Antibody recognition of a rhodanese-domain protein: a site of mixed charge and grease

The target is a rhodanese domain-containing protein from a Marinimicrobia bacterium, and the binder is an antibody Fv, a heavy chain paired with a light chain. The chemical problem is that the site offers two kinds of surface at once. One part is greasy, with I30 and L47 in loops and M52, L56, L74, A78, F81 and F82 in helices. The other is charged, and the charges are mixed: acids D53, D77 and E80 lie among lysines K49 and K84. A binder must bury side chains against the first part while matching charges, sign by sign, on the second.

Target sequence: MFKKKAYFKCISITEAKAVIKSKNAAFVDIRDESSFSNSHIPNAIHLTKNNMDSFLKNKNKYDHLIVYCYHGILSRDAAEFFIKQGFKNVYSLNGGFSEYAQTQTELQRNNEAKEIL

Starting binder sequence: VH: EVQLQESGPSLVKPSQTLSLTCSVTGDYRPSFQSSWIRKFPGNKLEYMGYIFLLDYTVYHPSLKSRISITRDTSKNQHYLQLSSVTTEDTATYYCANGYTPYWGEGTLVTVSA VL: DIVLTQSPATLSVTPGDSVSLSCRASQSVGMDLHWYQQKSHESPRLLIKYADQRMSGIPSRFSGSGSGTDFTLSINSVETEDFGMYFCQQNSIFHHTFGGGTKLEIK

Predicted complex (target, then binder):
């Protein structure tokens, strides 16, 4: 099928936790500065206009990129762009930072409930 | 569904800067490639360049020294500025949006003394 | 940069004829080759994306084929509304390029 070998994958938070353990794996946050500064996935690279050219020149540094935006829609277009630029394995995080944040909140609540018991 | 409309002057003098606006209605997103294409007399098309995610721009090499593509996503607009124009820049200018894009209607710009 | 060479430059046919338009790339573009139709006083219209994917609303008499460097747009039984210019476009690398076009005209 056309472009199947160079196609990005849409992945869940659970899948992303597995991928990030791989060698040369990184989260890439494409949200604006205020959103990133407010809260972001730990160790995420904040991609901006000012560092885009440098990031693209250093594509061979990364074996896996997990791209996320706020809701998981914009990151699909970004992932497709990065595949066309020659990045090896590119993923779009389903639900974006919004779903990631909800998942972290749920984990915190469950841990607190266990501590009470 | 996306609709695009070019606006700006139809006549520009040599050495001036050509400035055009593209107004987009419908499904406009920052991730779309917002682009400009021109058709010369004789039906040759040239992809002038695009602005993409994070305002990253890519320009045709022959235009890089005098082209600027910008956008304002709050207005659903993107813009072309082409400096130091000559009569060879006379063309129909199209704005476009998307990877395999939707096209505007085009606007003829004549560069003449 | 990638040069797209379209042939023939002009193709004169009678309605009902079947035709093939050629686009050759100077280096491989994979499947990232697109076909446009432009009639007089109209904006270009995307017919085929990614070499062989016909756009919604495009008549089934239009089809695309090829990959890499050699691509073909086929029109099975040309209709009077099909006359005009046909362009191929690639966008597989940083900047996009168009072919020089093929004019489809009535004989």
């Amino acid at each position: 099928m056309f472009k199947k070998k160079a196609y990005f994958k849409c992945i869940s938070i659970t899948e992303a936790k597995a991928v990030i353990k791989s060698k040369n794996a990184a989260f890439v946050d494409i949200r604006d500065e205020s959103s990133f500064s407010n809260s972001h996935i730990p160790n995420a690279i904040h991609l901006t206009k000012n560092n885009m050219d440098s990031f693209l020149k250093n594509k061979n540094k990364y074996d896996h990129l997990i791209v996320y935006c706020y809701h998981g829609i914009l990151s699909r277009d970004a992932a497709e762009f990065f595949i066309k630029q020659g990045f090896k394995n590119v993923y779009s995080l389903n639900g974006g930072f919004s779903e990631y944040a909800q998942t972290q909140t749920e984990l915190q609540r469950n841990n607190e409930a266990k501590e009470i018991l | 569904e996306v609709q695009l409309q070019e606006s700006g002057p139809s006549l520009v003098k040599p050495s001036q800067t050509l400035s055009l606006t593209c107004s987009v209605t419908g499904d406009y997103r920052p991730s779309f490639q917002s682009s400009w294409i021109r058709k010369f007399p004789g039906n040759k098309l040239e992809y002038m360049g695009y602005i993409f995610l994070l305002d990253y721009t890519v320009y045709h090499p022959s235009l890089k020294s005098r082209i600027s593509i910008t956008r304002d996503t709050s207005k659903n607009q993107h813009y072309l500025q082409l400096s130091s124009v000559t009569t060879e820049d006379t063309a129909t200018y199209y704005c476009a949006n998307g990877y395999t894009p939707y096209w505007g209607e085009g606007t003829l710009v004549t560069v003449s003394a | 940069d990638i040069v797209l060479t379209q042939s023939p430059a002009t193709l004169s046919v009678t309605p009902g004829d079947s035709v093939s338009l050629s686009c050759r790339a100077s280096q491989s573009v994979g499947m990232d080759l697109h076909w446009y139709q432009q009639k007089s006083h109209e904006s270009p219209r995307l017919l085929i994306k990614y070499a062989d994917q016909r756009m919604s609303g495009i008549p089934s008499r239009f089809s695309g084929s090829g990959s890499g460097t050699d691509f073909t747009l086929s029109i099975n039984s040309v209709e009077t509304e099909d006359f005009g210019m046909y362009f191929c476009q690639q966008n597989s690398i940083f900047h996009h390029t168009f072919g020089g076009g093929t004019k489809l005209e009535i004989k």

Binder residues carry the prefix H: or L: for their chain, and target residues are named as such. Numbering runs sequentially along each chain, so it will not match standard antibody schemes. Structures and binding outcomes alike were calculated by computer; none was measured in a laboratory.

In the starting model, the second heavy-chain loop (CDR-H2) covered much of the greasy surface through H:F52, H:L53, H:L54 and H:Y56. H:R29 and H:S31 in CDR-H1 engaged target D77, while H:Y99 in CDR-H3 and L:D32 in CDR-L1 met target K84. Each variant below carried one replacement and was compared with the running best at that point.

1. For the L:M31D variant, predicted affinity for the target relative to the running best stayed level. Position 31 lies in CDR-L1, and neither the methionine nor the aspartate made a steady contact with the target. L:F94 lost its packing on target Q85, with no visible cost. A position that touches nothing probably has little direct say in binding. The starting design remained the running best.

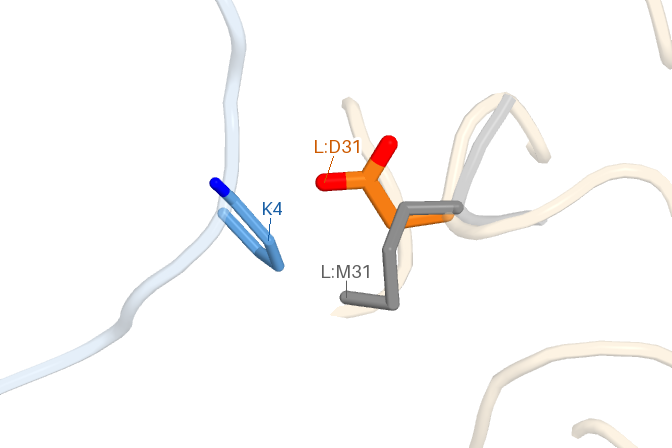
Close-up of L:M31D, with the old binder laid onto the new pose: old side chain gray, new one orange, target residue K4 blue. The close-ups each come from a single predicted structure, whose polar contacts are dashed; some don't hold up in repeat predictions, and the text doesn't count them.

2. The binder bearing H:G98R performed like the running best in the predictions. Glycine 98, in CDR-H3, had no side chain to offer and no steady contact. Arginine formed a salt bridge with target E80. Next door, H:Y99 gained a hydrogen bond to target D77 but gave up its packing on target K84. The new charge pair may have been offset by that lost packing. The glycine was kept.

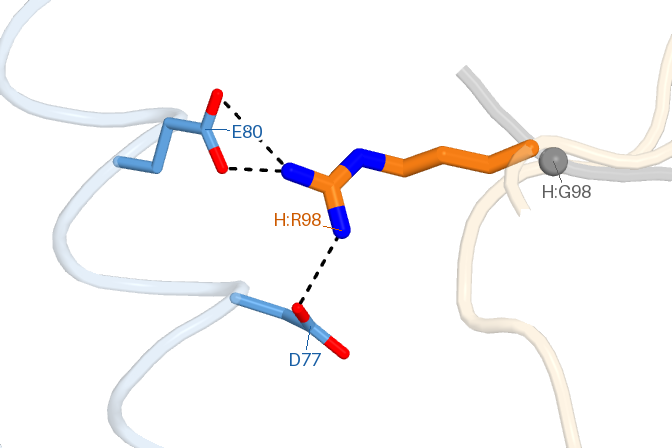
Close-up of H:G98R beside target residues D77 and E80.

3. mutation: L:Y50R | predicted binding call: unchanged relative to the running best. L:Y50, in CDR-L2, made only light contact with target E80 and K84. The arginine sat close to K84, a residue of the same charge. Such a pairing is normally unfavorable, yet no net loss was predicted, perhaps because the tyrosine had contributed little there. The running best did not change.

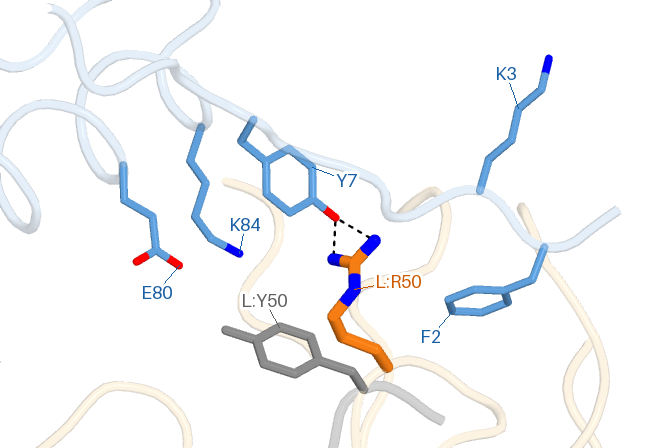
Close-up of L:Y50R with target residues F2, K3, Y7, E80 and K84.

4. The thing to know about H:Y56D is that it was predicted to weaken the interaction with the target, and by a large margin. In CDR-H2, H:Y56 packed against target M52, D53, L56 and F81 and also made a hydrogen bond to D53. With aspartate, the model no longer settled on a reliable placement. The likely reason is a double one: the aromatic surface was gone, and a negative charge had been put near the acidic D53. The tyrosine stayed.

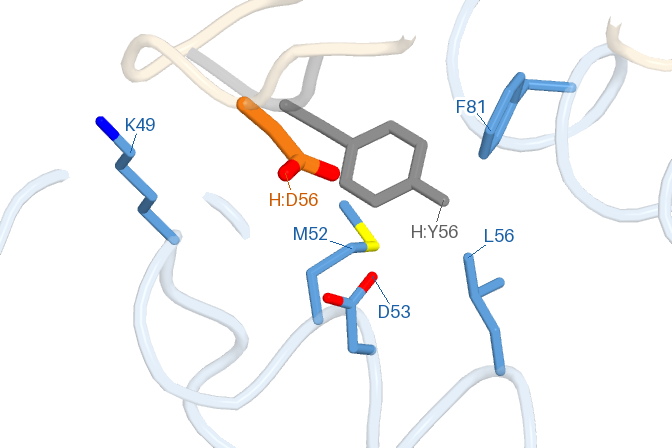
Close-up of H:Y56D, the variant laid onto the earlier design's pose, with target residues K49, M52, D53, L56 and F81.

5. For the H:Y56V variant, predicted affinity for the target relative to the running best fell, again by a large margin. Valine is greasy and carries no charge, so repulsion cannot be blamed here. It is, however, much smaller than tyrosine and has no hydroxyl for the hydrogen bond to target D53. Once more the complex could not be modelled with confidence. Losing the ring and the polar group together probably explains the drop, and the running best kept H:Y56.

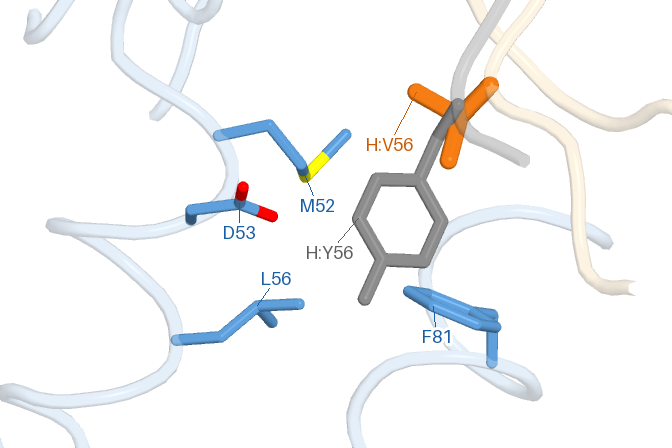
Close-up of H:Y56V with target residues M52, D53, L56 and F81.

6. The binder bearing H:S31Y performed like the running best, as far as the predictions could tell. Serine 31, in CDR-H1, touched target L74 and D77 and hydrogen-bonded to D77. Tyrosine kept the contact with L74 but lost both interactions with D77. Elsewhere, L:S67 picked up a contact with target F2. The larger ring may have roughly repaid what the lost hydrogen bond cost. Serine was retained.

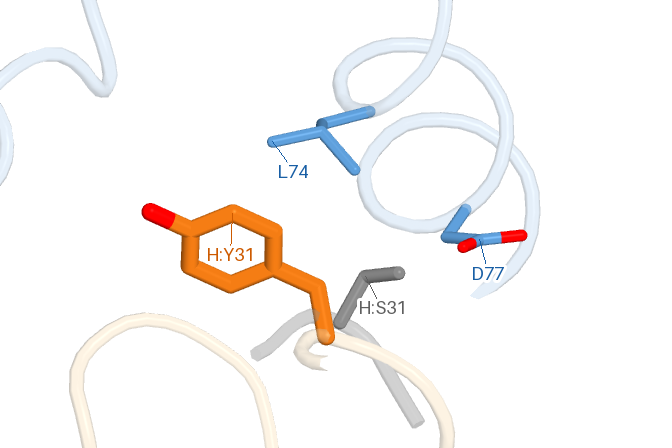
Close-up of H:S31Y with target residues L74 and D77.

7. mutation: H:L54G | predicted binding call: weakened relative to the running best. H:L54, in CDR-H2, packed against target L47 and T48. Glycine has no side chain with which to cover them, and it also makes a backbone more flexible. The predicted interface lost its definition at this position, which fits the loss of greasy contact. The leucine remained in the running best.

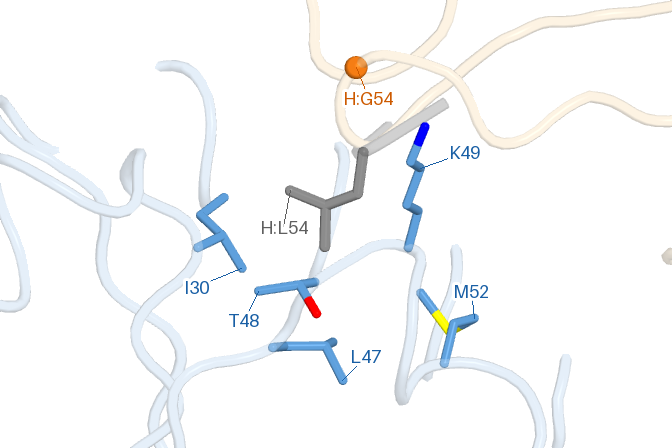
Close-up of H:L54G with target residues I30, L47, T48, K49 and M52.

8. The thing to know about L:Y50I is that it was predicted to weaken the interaction with the target. This was the CDR-L2 position where arginine had held level. Isoleucine left no reliably modelled contact with target E80 or K84. An inference that fits both variants is that this charged neighborhood tolerates a polar side chain better than a purely greasy one. The tyrosine stayed in place.

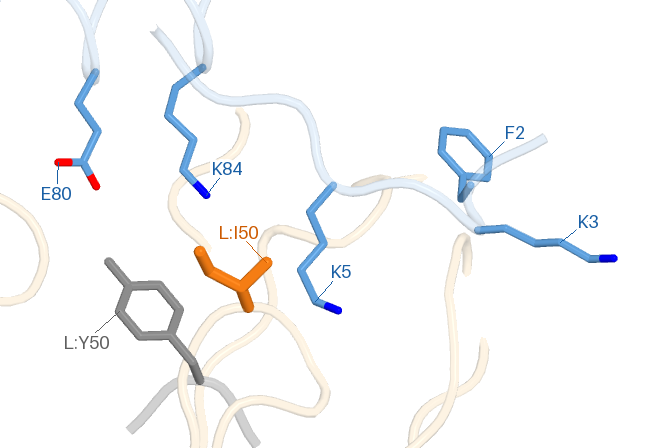
Close-up of L:Y50I with target residues F2, K3, K5, E80 and K84.

9. For the H:R29H variant, predicted affinity for the target relative to the running best fell. H:R29, in CDR-H1, formed a salt bridge with target D77. Histidine is shorter and mostly uncharged at neutral pH, so it is a poor stand-in for arginine opposite an acid. No dependable placement was predicted for it, and the arginine was retained.

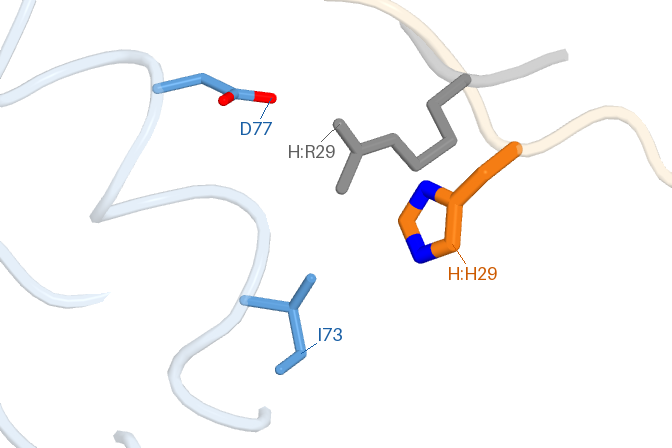
Close-up of H:R29H, the variant laid onto the earlier design's pose, with target residues I73 and D77.

10. The binder bearing H:Y99K outperformed the running best in the predictions. In CDR-H3, H:Y99 had packed on target K84. Lysine instead made salt bridges with target D77 and E80. H:R29 lost its own salt bridge with D77 in the process. The gain plausibly comes from placing a positive charge between two acids, which more than covered that loss. H:Y99K was carried forward, and the design containing it became the running best.

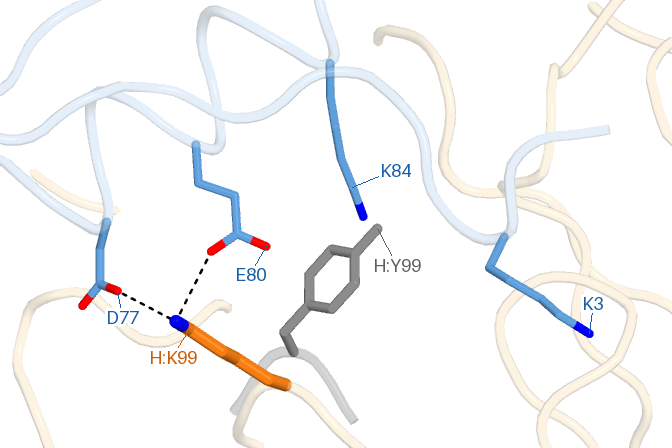
Close-up of H:Y99K with target residues K3, D77, E80 and K84.

11. mutation: H:L53F | predicted binding call: unchanged relative to the running best. In this design H:L53, in CDR-H2, only grazed target I30, L74 and A78. Phenylalanine packed more firmly on these and also reached M52, F81 and F82. Meanwhile, H:S31 lost its packing and hydrogen bond on target D77. The added greasy contact may have been paid for with that polar one. The leucine was kept.

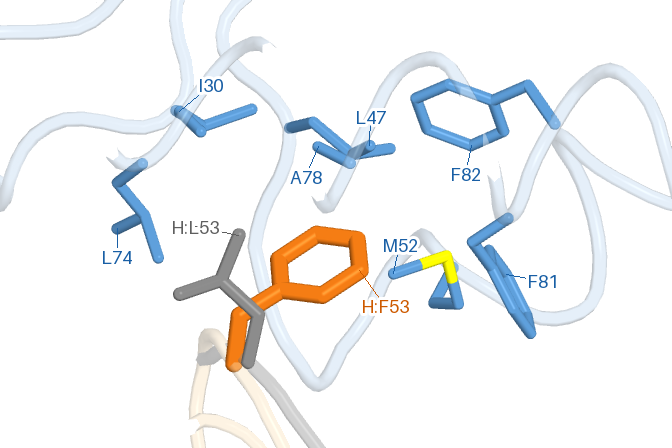
Close-up of H:L53F with target residues I30, L47, M52, L74, A78, F81 and F82.

12. The thing to know about H:L54V is that it was predicted to strengthen the interaction with the target. Leucine 54 had packed on target L47 and T48; valine packed on I30 and T48. H:Y56 gave up its contact with target L56. Valine is still greasy but more compact, and may simply fit this loop surface better, whereas glycine had removed the side chain altogether. H:L54V joined H:Y99K in the running best.

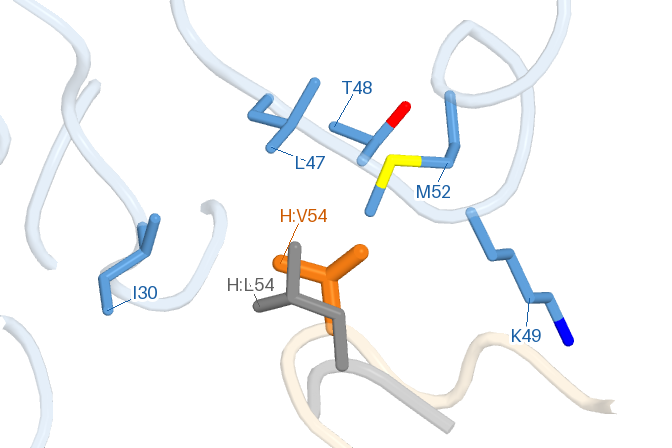
Close-up of H:L54V with target residues I30, L47, T48, K49 and M52.

13. For the H:F32Y variant, predicted affinity for the target relative to the running best stayed level. H:F32, in CDR-H1, packed on target D77. Tyrosine adds only a hydroxyl to the same ring, yet its steady contact disappeared. The contacts alone do not explain why nothing was lost. Phenylalanine remained.

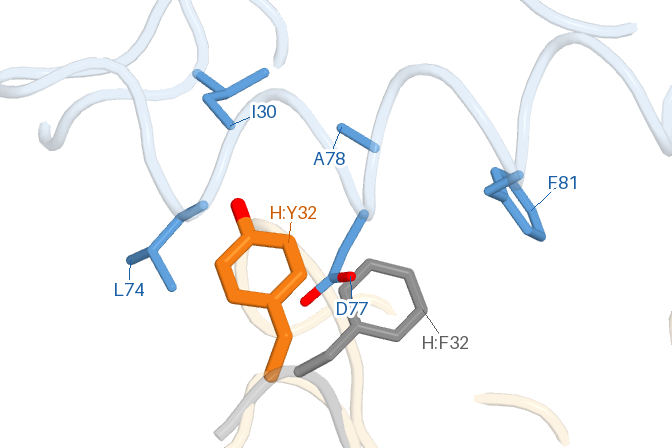
Close-up of H:F32Y with target residues I30, L74, D77, A78 and F81.

14. The binder bearing H:R29K outperformed the running best, again by prediction. By this stage H:R29 no longer bridged to target D77 and only brushed I73. Lysine made no steady contact at all. The visible gains were nearby: H:F32 packed on target A78, and H:L53 packed on F81. Lysine preserves the positive charge, but the direct contacts do not account for the improvement. H:R29K was carried forward with the two earlier replacements.

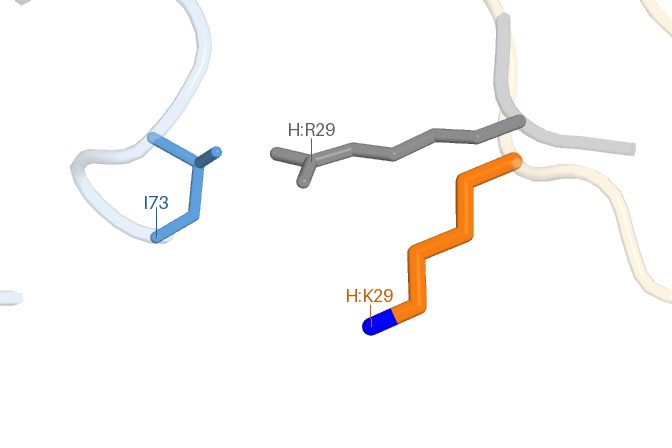
Close-up of H:R29K with target residue I73.

15. mutation: H:F32Q | predicted binding call: weakened relative to the running best. Phenylalanine 32 now packed on target D77 and A78. Glutamine is polar, has no ring, and held neither contact; H:L53 also lost its packing on target F81. Since tyrosine had been tolerated here, the aromatic ring is probably what matters. H:F32 was kept.

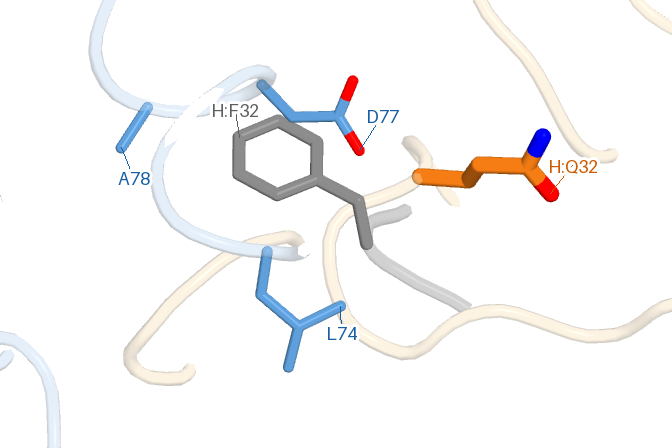
Close-up of H:F32Q with target residues L74, D77 and A78.

16. The thing to know about H:D55A is that it was predicted to weaken the interaction with the target. H:D55, in CDR-H2, lay in light contact with target K49, and so did the alanine. What changed was the charge: a negative side chain near a lysine became a neutral one. Loss of that attraction is a reasonable inference, although no salt bridge had been modelled. The aspartate stayed.

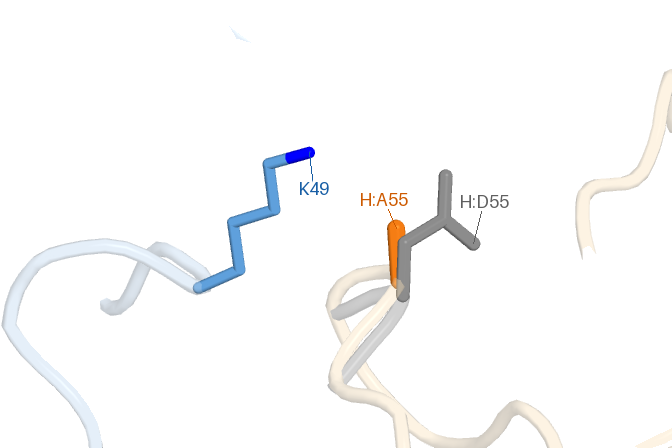
Close-up of H:D55A with target residue K49.

17. For the H:Y56S variant, predicted affinity for the target relative to the running best fell. Tyrosine 56 packed on target M52 and D53 and hydrogen-bonded to D53. Serine merely grazed K49 and M52. H:F32 gained packing on target F81 and H:L53 on L47, but L:F94 lost Q85. Serine keeps a hydroxyl without the ring, so a small polar group alone was probably not enough. The tyrosine was retained.

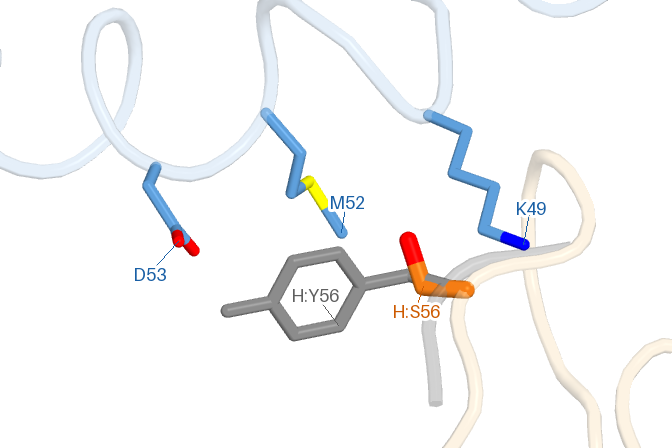
Close-up of H:Y56S with target residues K49, M52 and D53.

18. The binder bearing L:N91P underperformed the running best in the predictions. The backbone of L:N91, in CDR-L3, made a hydrogen bond to target K84. Proline, which restricts the backbone, made no steady contact. H:F32 also lost its packing on target D77 and A78, and H:L53 its packing on F81. The altered backbone is the likely source of the loss. Asparagine stayed.

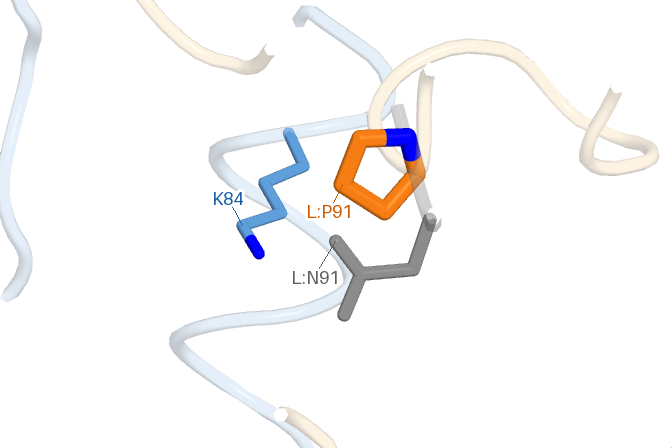
Close-up of L:N91P with target residue K84.

The overall best design therefore carries H:R29K/H:L54V/H:Y99K, and it was predicted to bind far better than the starting design.

Final binder sequence: VH: EVQLQESGPSLVKPSQTLSLTCSVTGDYKPSFQSSWIRKFPGNKLEYMGYIFLVDYTVYHPSLKSRISITRDTSKNQHYLQLSSVTTEDTATYYCANGKTPYWGEGTLVTVSA VL: DIVLTQSPATLSVTPGDSVSLSCRASQSVGMDLHWYQQKSHESPRLLIKYADQRMSGIPSRFSGSGSGTDFTLSINSVETEDFGMYFCQQNSIFHHTFGGGTKLEIK

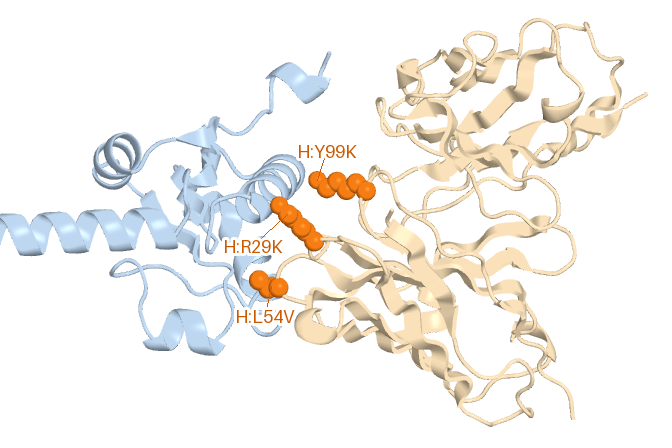
The whole final complex, with the target pale blue, the binder pale orange, and the side chains that differ from the start shown as orange spheres.

What does this target want from a binder? The predictions favor a greasy, aromatic CDR-H2 with charges placed around it. H:Y56 is the clearest requirement: aspartate, valine and serine all lost, so the position appears to need both a large ring and a polar group facing target M52 and D53. H:54 favors a compact greasy side chain against I30, L47 and T48; valine was preferred to leucine, and glycine should be avoided. H:F52 and H:L53 cover F81 and its neighbors, though a larger ring at 53 brought no predicted gain and H:F52 was never varied.

Around the acids, positive charge is favored. Lysine at H:99 can answer both D77 and E80. At H:29, histidine lost when arginine was bridging D77, and lysine helped once H:K99 had taken over that acid, for reasons the contacts leave open. H:32 seems to need an aromatic ring, with glutamine a poor choice.

Near the lysines, the advice reverses. Keep H:D55 by K49, and keep L:D32, which bridges K84 but was not tested. Avoid proline at L:91, where a backbone hydrogen bond meets K84, and avoid a purely greasy side chain at L:50. L:31, which touches nothing steadily, appears to be free to vary.